Engineering a minibinder against TonB

The target was the protein TonB from Gammaproteobacteria.

Target sequence: MNKSNLLVVSALFALSACSTVNQTVVTESLDLVGNKEAVEKYWVVERKVAPEYPLAAGKNGISGCVEFKLLIDGDGKPQNLTVIKSFPGSTFNKKAYEAMRKWQWTPAASNTQKQPVLTTIQLDFTTQKSVNHAEAYAACKI

Starting binder sequence: RLEDVIARFRRFLRRRRNLRDFDVIGVEVSPDDDDLSVWFRIDGGDIALRLDDDDYFYFVYFRI

A model of the two together, with the target as the first chain:
């Protein structure tokens, strides 16, 4: 009678299956790129930090912009800040990044699950007497 | 003093974008160099305004 061996199978049922599933399927991000009004239903800005104006750009009268794509994570922290538009070149990217990484969101009242959200934010850098205003307007619509 | 900054900035915006109505929502010290930023709320976003020693405007508009 060769079929009475695997009562050890009960040890396999109990321990491994339930605990790991919750950790591997947490919360997928919701893509709200291009839908900023919907972002406010999920996350509200709690802390804003103003970027510094790059010294050379300010002295030379250079205006421009940086647009980031980012994830607002389950803790309301900005993740994966990625430049998707910038002008002129990378002039404003570093100062814009240094400010944006310090921002904090808090869940909106209806966001009880703390749903992570993908969105974009554009920062427009402007001096009083811009020497490149026409180009900055064309590129950044500022 | 703040009133003077607001009045000068309002004149500046009026010439560029006709953005005349805004509320001051805060004053913030820059984390890196102790400069003051004056935060304004306008239609469609927020502005952080800075002045240099010669009262020259620098500002950043956040399209949120």
């Amino acid at each position: 009678m060769n079929k009475s061996n695997l009562l050890v199978v009960s040890a396999l049922f109990a321990l491994s299956a339930c605990s790991t599933v919750n950790q591997t399927v947490v919360t997928e991000s919701l893509d709200l790129v291009g839908n900023k009004e919907a972002v406010e239903k999920y996350w509200v800005v709690e802390r804003k930090v103003a970027p510094e104006y790059p010294l050379a750009a300010g002295k030379n009268g250079i205006s421009g912009c940086v647009e980031f794509k980012l994830l607002i994570d389950g803790d309301g922290k900005p993740q994966n800040l990625t430049v998707i538009k910038s002008f002129p070149g990378s002039t404003f990217n570093k100062k814009a990044y240094e400010a944006m990484r310090k921002w904090q969101w808090t869940p909106a009242a209806s966001n009880t699950q703390k749903q992570p959200v993908l969105t974009t934010i554009q920062l427009d850098f402007t001096t009083q007497k811009s020497v490149n205003h026409a180009e900055a307007y064309a590129a950044c619509k500022i | 003093r703040l009133e003077d900054v607001i009045a000068r900035f309002r004149r500046f915006l009026r010439r560029r974008r006709n953005l005349r109505d805004f509320d001051v929502i805060g004053v913030e010290v820059s984390p890196d160099d102790d400069d003051l930023s004056v935060w304004f709320r306008i239609d469609g976003g927020d502005i952080a305004l800075r002045l240099d020693d010669d009262d020259y405007f620098y500002f950043v508009y956040f399209r949120i």

All structures and outcomes described here came from computed predictions, and no affinity was measured.

The first trial changed arginine 16 to lysine in the binder's helix, and the design ranked about the same. Arg16 had hydrogen-bonded to TonB's His133, whereas the shorter lysine found no lasting partner. The binder's Arg50 also lost a hydrogen bond to the backbone of target Ala50. Neither bond appeared essential, and the starting design remained the current lead.

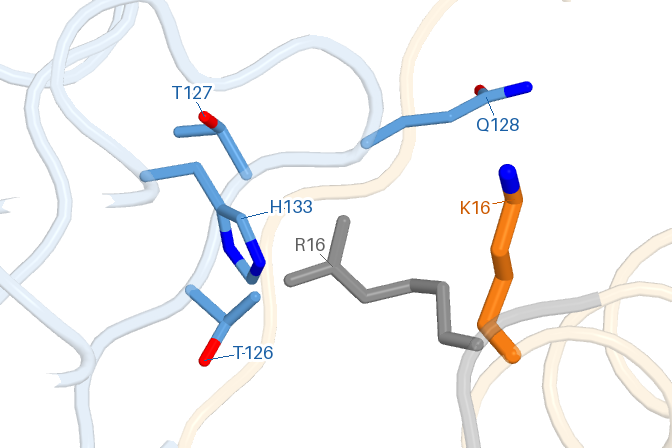
Arginine 16 to lysine, with the old side chain in gray, the new one in orange, and target residues Thr126, Thr127, Gln128 and His133 in blue. The close-ups each come from a single predicted structure, whose polar contacts are dashed; the text follows the consensus of the predictions, so the two can differ.

The second trial, serine 37 to valine in the binder's second strand, made the modelled interaction stronger. Ser37 had only grazed TonB's Ala50, while valine packed against it. Valine is nonpolar and well suited to β-strands, so it probably covered the alanine's methyl group better while supporting the strand. This design became the current lead.

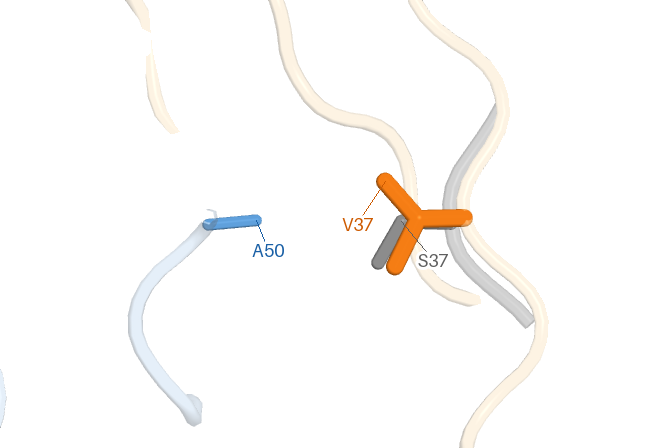
Serine 37 to valine, beside target Ala50.

Changing proline 31 to aspartate in a binder loop left the ranking essentially unchanged in the third trial. Proline had brushed the target's Arg47 and Val49, and aspartate formed no steady contact despite the positive charge nearby. The position seemed peripheral, and the edit was dropped.

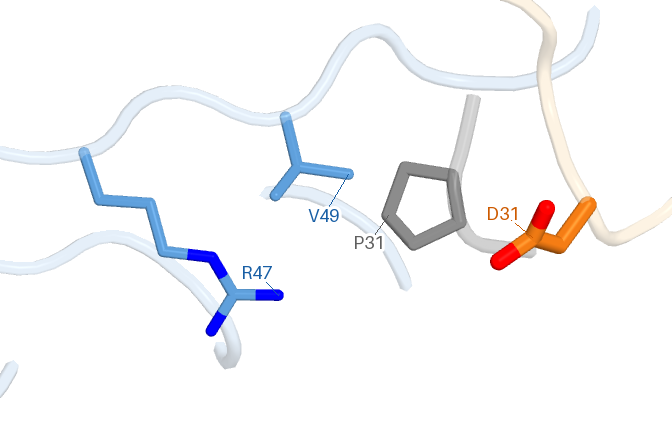
Proline 31 to aspartate, with target Arg47 and Val49.

The fourth trial combined glutamate 28 to arginine in the first strand with phenylalanine 57 to tyrosine in the fourth, and it ranked far worse. Glu28 had made only slight contact with TonB's Lys48, but Phe57 had rested against target Gln128 and bonded to it through the backbone. The variant could not be placed reliably on the target, so no new contacts could show which edit was responsible. Both were discarded.

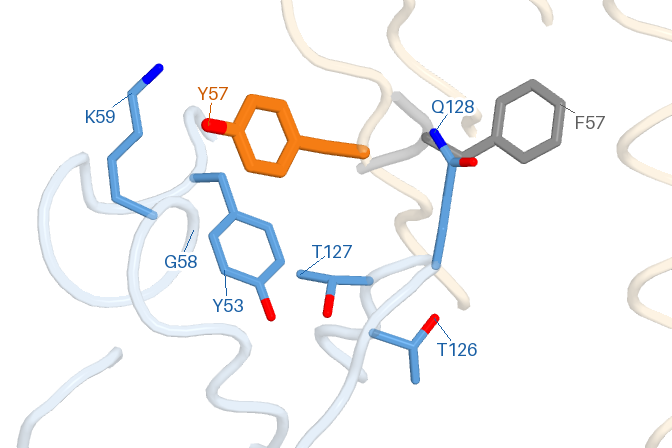
Phenylalanine 57 to tyrosine, with target Tyr53, Gly58, Lys59 and Thr126 to Gln128.

In the fifth trial, tyrosine 56 to glutamate in the fourth strand had little effect on predicted binding. Tyr56 had lain against TonB's Thr127, Gln128 and Lys129 and hydrogen-bonded to the Lys129 backbone. Glutamate merely skimmed Gln128 and Lys129, suggesting that the ring contributed less than its contacts implied. The current lead kept its tyrosine.

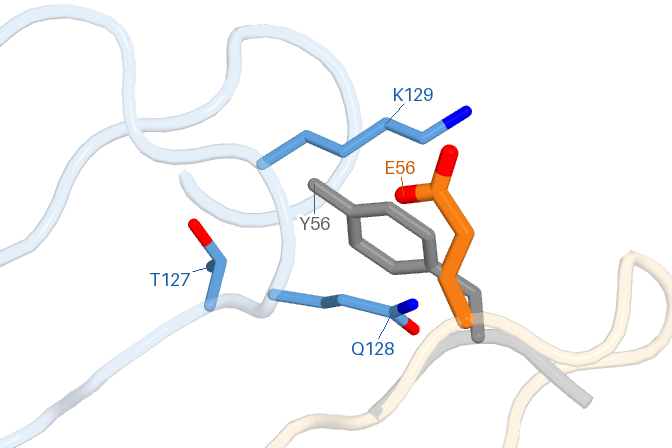
Tyrosine 56 to glutamate, near target Thr127, Gln128 and Lys129.

The sixth trial changed tryptophan 39 to glutamate and valine 60 to tyrosine, and the modelled interaction became much weaker. Trp39, in the second strand, had covered TonB's Lys48, Val49 and Ala50. Val60, in the fourth, had nestled among target Pro51, Leu123 and Phe125. No dependable model of the complex emerged. Losing a broad nonpolar ring, crowding the valine's site, or both could have accounted for this, and neither edit was kept.

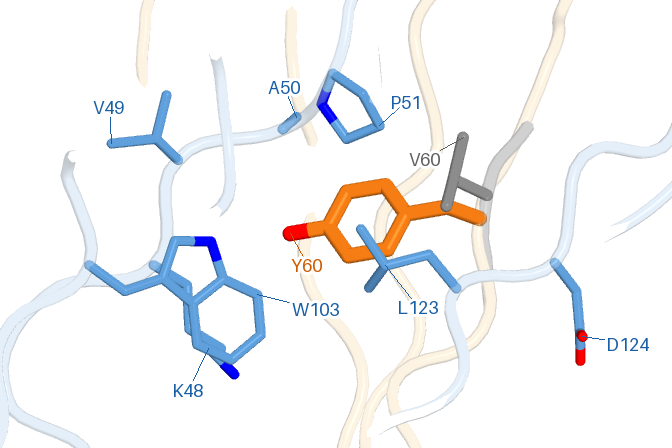
Valine 60 to tyrosine, among target residues including Pro51, Trp103 and Leu123.

Arginine 16 to lysine together with valine 60 to leucine, the seventh trial, was predicted to diminish binding greatly. The binder again had no reliable placement. Because the lysine edit alone had been harmless in the starting design, leucine was the likelier cause. It is nonpolar like valine but longer and branched farther from the backbone, so the site formed by TonB's Pro51, Leu123 and Phe125 seemed to select for shape. The current lead stood.

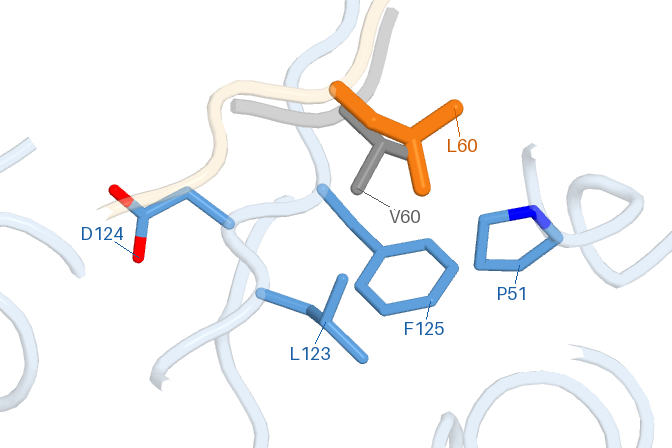
Valine 60 to leucine, with target Pro51, Leu123, Asp124 and Phe125.

The eighth trial made two loop edits, aspartate 33 to histidine and arginine 63 to glutamine, and ranked level with the current lead. Histidine replaced a like-charge pairing with TonB's Glu52 by a hydrogen bond. Glutamine gave up Arg63's salt bridge to target Asp124 and its hydrogen bonds to Lys36, Gln122, Cys140 and Lys141, leaving only glancing contacts. Elsewhere, binder Asp46 settled against target Lys48, and binder Asp32 lost its salt bridge to target Lys102. Gains and losses may have cancelled, or each may have mattered little. Neither edit was carried forward.

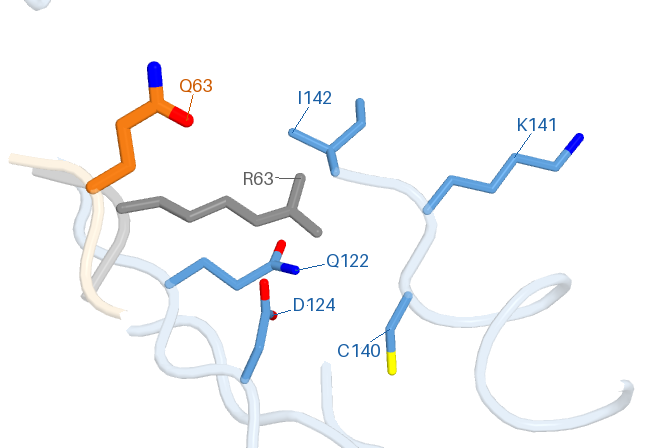
Arginine 63 to glutamine, with target Gln122, Asp124 and Cys140 to Ile142.

With phenylalanine 12 to lysine and tyrosine 56 to leucine, the ninth trial ranked worse. In the helix, Lys12 traded the ring's packing against TonB's Gln128 for a hydrogen bond to that residue's backbone, while Leu56 scarcely reached Gln128. The binder's Asp46 and Asp32 behaved as in the eighth trial. Since position 56 had already tolerated losing its ring, suspicion fell on Lys12, although removing both rings around Gln128 might have been the cause. Both edits were set aside.

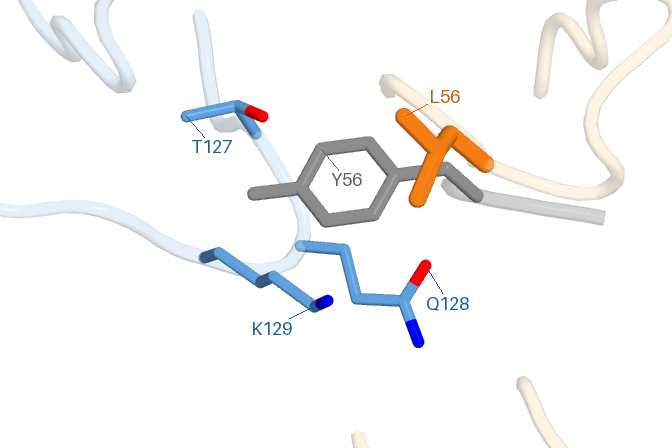
Tyrosine 56 to leucine, beside target Thr127, Gln128 and Lys129.

The tenth trial, phenylalanine 12 to leucine with phenylalanine 62 to leucine, weakened the modelled interaction. Leu12 still lay against TonB's Gln128. In the fourth strand, Leu62 kept contact with target Trp103 and Leu123 but no longer reached Pro51, and the binder's Arg63 lost a backbone hydrogen bond to target Lys36. Leucine may have filled this nonpolar site less fully than a ring, though the two edits were not tested separately. The current lead was unchanged.

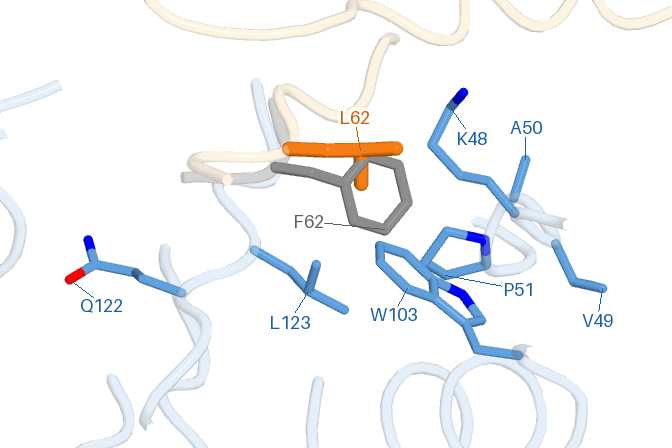
Phenylalanine 62 to leucine, with target residues including Pro51, Trp103 and Leu123.

The eleventh trial paired aspartate 32 to alanine with phenylalanine 62 to tyrosine and was predicted to diminish binding. Alanine removed the binder loop's salt bridge to TonB's Lys102. Tyrosine kept the phenylalanine's contacts, added target Met100 and hydrogen-bonded to the backbone of target Val49, while the binder's Arg16 and Arg63 lost bonds to His133 and Lys36 on TonB. The missing salt bridge or the cost of burying a hydroxyl could have outweighed the additions. The pair was rejected.

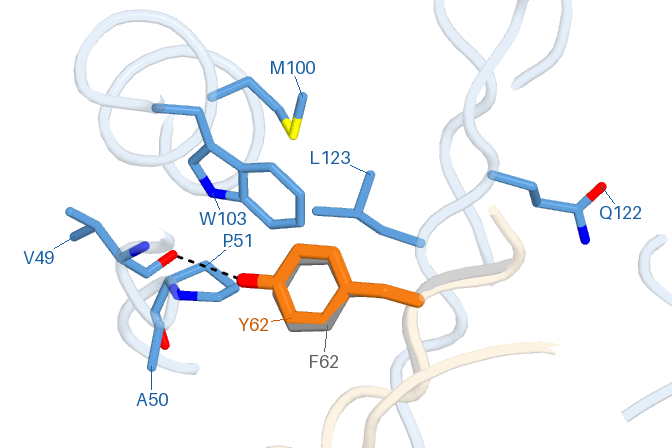
Phenylalanine 62 to tyrosine, with target residues including Val49, Pro51, Met100, Trp103 and Leu123.

Phenylalanine 57 to arginine, tested alone in the twelfth trial, ranked worse. Arginine preserved the backbone pairing with TonB's Gln128 but not the packing against it. The binder's Phe12 also came away from Gln128, and its Arg16 and Tyr56 lost hydrogen bonds to the target. The Phe57 ring therefore seemed to help organize this end of the interface, and it stayed in the current lead.

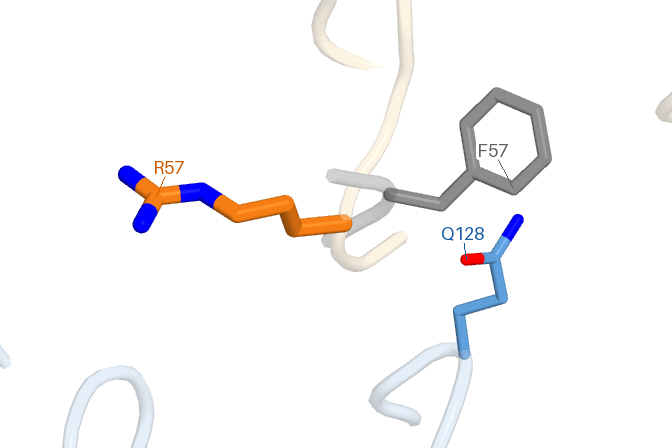
Phenylalanine 57 to arginine, next to target Gln128.

In the thirteenth trial, tyrosine 61 to asparagine and arginine 63 to isoleucine made the modelled interaction far weaker. Tyr61, in the fourth strand, had paired with the backbone of TonB's Asp124 and leaned on that residue, which was also Arg63's salt-bridge partner. The variant yielded no trustworthy arrangement of the two chains. Asparagine is a poor strand former, and Arg63 had been replaceable in the eighth trial, so disrupted pairing at position 61 was plausible but unproven. Both edits were dropped.

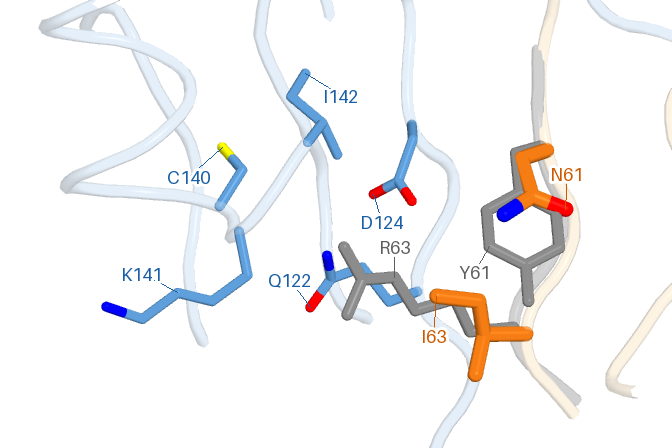
Tyrosine 61 to asparagine and arginine 63 to isoleucine, with target Gln122, Asp124 and Cys140 to Ile142.

The fourteenth trial combined aspartate 46 to threonine with tyrosine 58 to lysine and was predicted to boost binding. In the third strand, Thr46 exchanged a salt bridge with TonB's Lys48 for packing against it, and the binder's Arg41 no longer sat close to that like charge. In the fourth strand, Lys58 kept contact with target Tyr53 but not Gly58 or Thr127. The binder's Tyr56 shifted its hydrogen bond from the backbone of target Lys129 to that of Gly58. Reduced repulsion and threonine's preference for strands may have helped, but neither edit could be credited alone. Both entered the current lead.

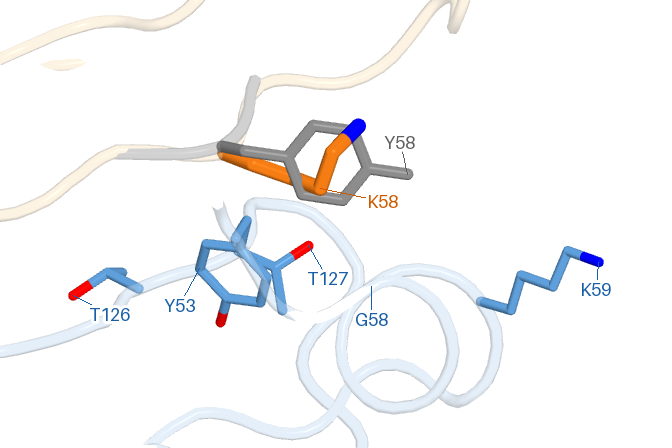
Binder tyrosine 58 to lysine, with target Tyr53, Gly58, Lys59, Thr126 and Thr127.

Tyrosine 61 to tryptophan with phenylalanine 62 to tyrosine ranked worse in the fifteenth trial. Trp61 held the backbone pairing with TonB's Asp124 but lost the packing, and binder Arg63 lost its bond to target Cys140. Tyr62 kept the ring's contacts and again bonded to the backbone of target Val49. Both designs containing Tyr62 had now fallen behind, hinting that the hydroxyl was unfavorable, although each carried another edit. The current lead was retained.

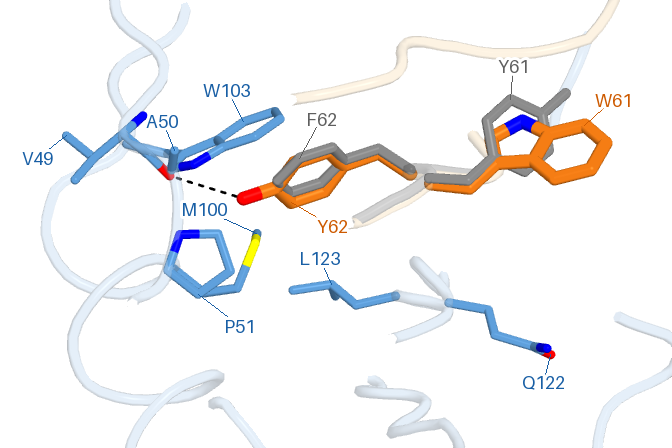
Tyrosine 61 to tryptophan and phenylalanine 62 to tyrosine, with target residues including Val49, Pro51, Met100, Trp103 and Leu123.

The sixteenth trial changed lysine 58 to glutamine and phenylalanine 62 to tryptophan, and the modelled interaction grew stronger. Gln58 rested on TonB's Tyr53 as lysine had. Trp62 stayed against target Trp103 and Leu123 while exchanging Pro51 and Met100 for Lys48 and Ile121. The binder's Asp52 gained a salt bridge to target Lys129, although its Tyr56 and Arg63 lost their links to target Gly58 and Gln122. The larger ring may have fitted the nonpolar surface better, but its effect was not separated from the glutamine's. Both edits were kept.

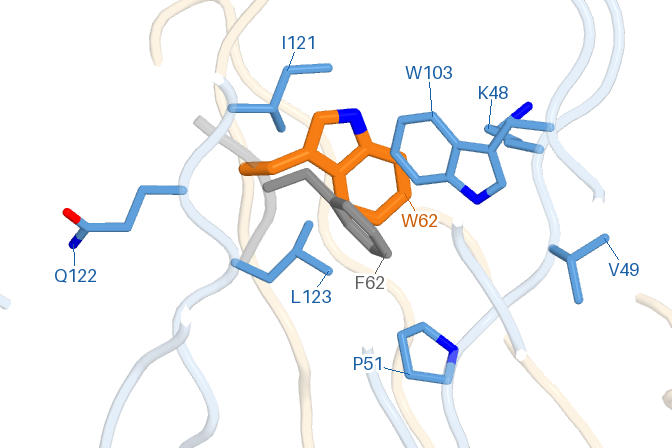
Phenylalanine 62 to tryptophan, with target residues including Lys48, Trp103, Ile121 and Leu123.

This design was the best overall. Carrying Val37, Thr46, Gln58 and Trp62, it ranked far better than the starting binder, and its interface was predicted with confidence.

Final binder sequence: RLEDVIARFRRFLRRRRNLRDFDVIGVEVSPDDDDLVVWFRIDGGTIALRLDDDDYFQFVYWRI

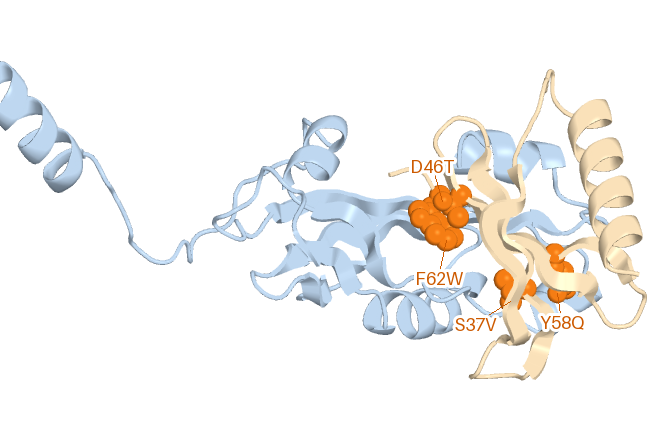
The whole final complex, with TonB in pale blue, the binder in pale orange, and the side chains that differ from the start as orange spheres.

The predictions favored a binder strand paired edge to edge with TonB, with the backbones of binder positions 57, 59 and 61 bonded to target Gln128, Thr126 and Asp124. Along that strand they favored phenylalanine at 57, a compact valine at 60, tyrosine at 61, and a large ring without a hydroxyl at 62, facing target Trp103 and Leu123. Beside it, they favored covering TonB's Lys48 to Ala50 with the binder's Val37, Trp39 and Thr46, and keeping binder Phe12 against target Gln128. Of these side-chain preferences, only those at 37 and 57 rested on single edits.

Binder positions 16, 31, 56 and 58 accepted other polar or charged residues. The predictions argued against arginine at 57 and, on the evidence of paired edits, against larger residues at 60, leucine or tyrosine at 62, and replacing the rings at 12, 39 or 61.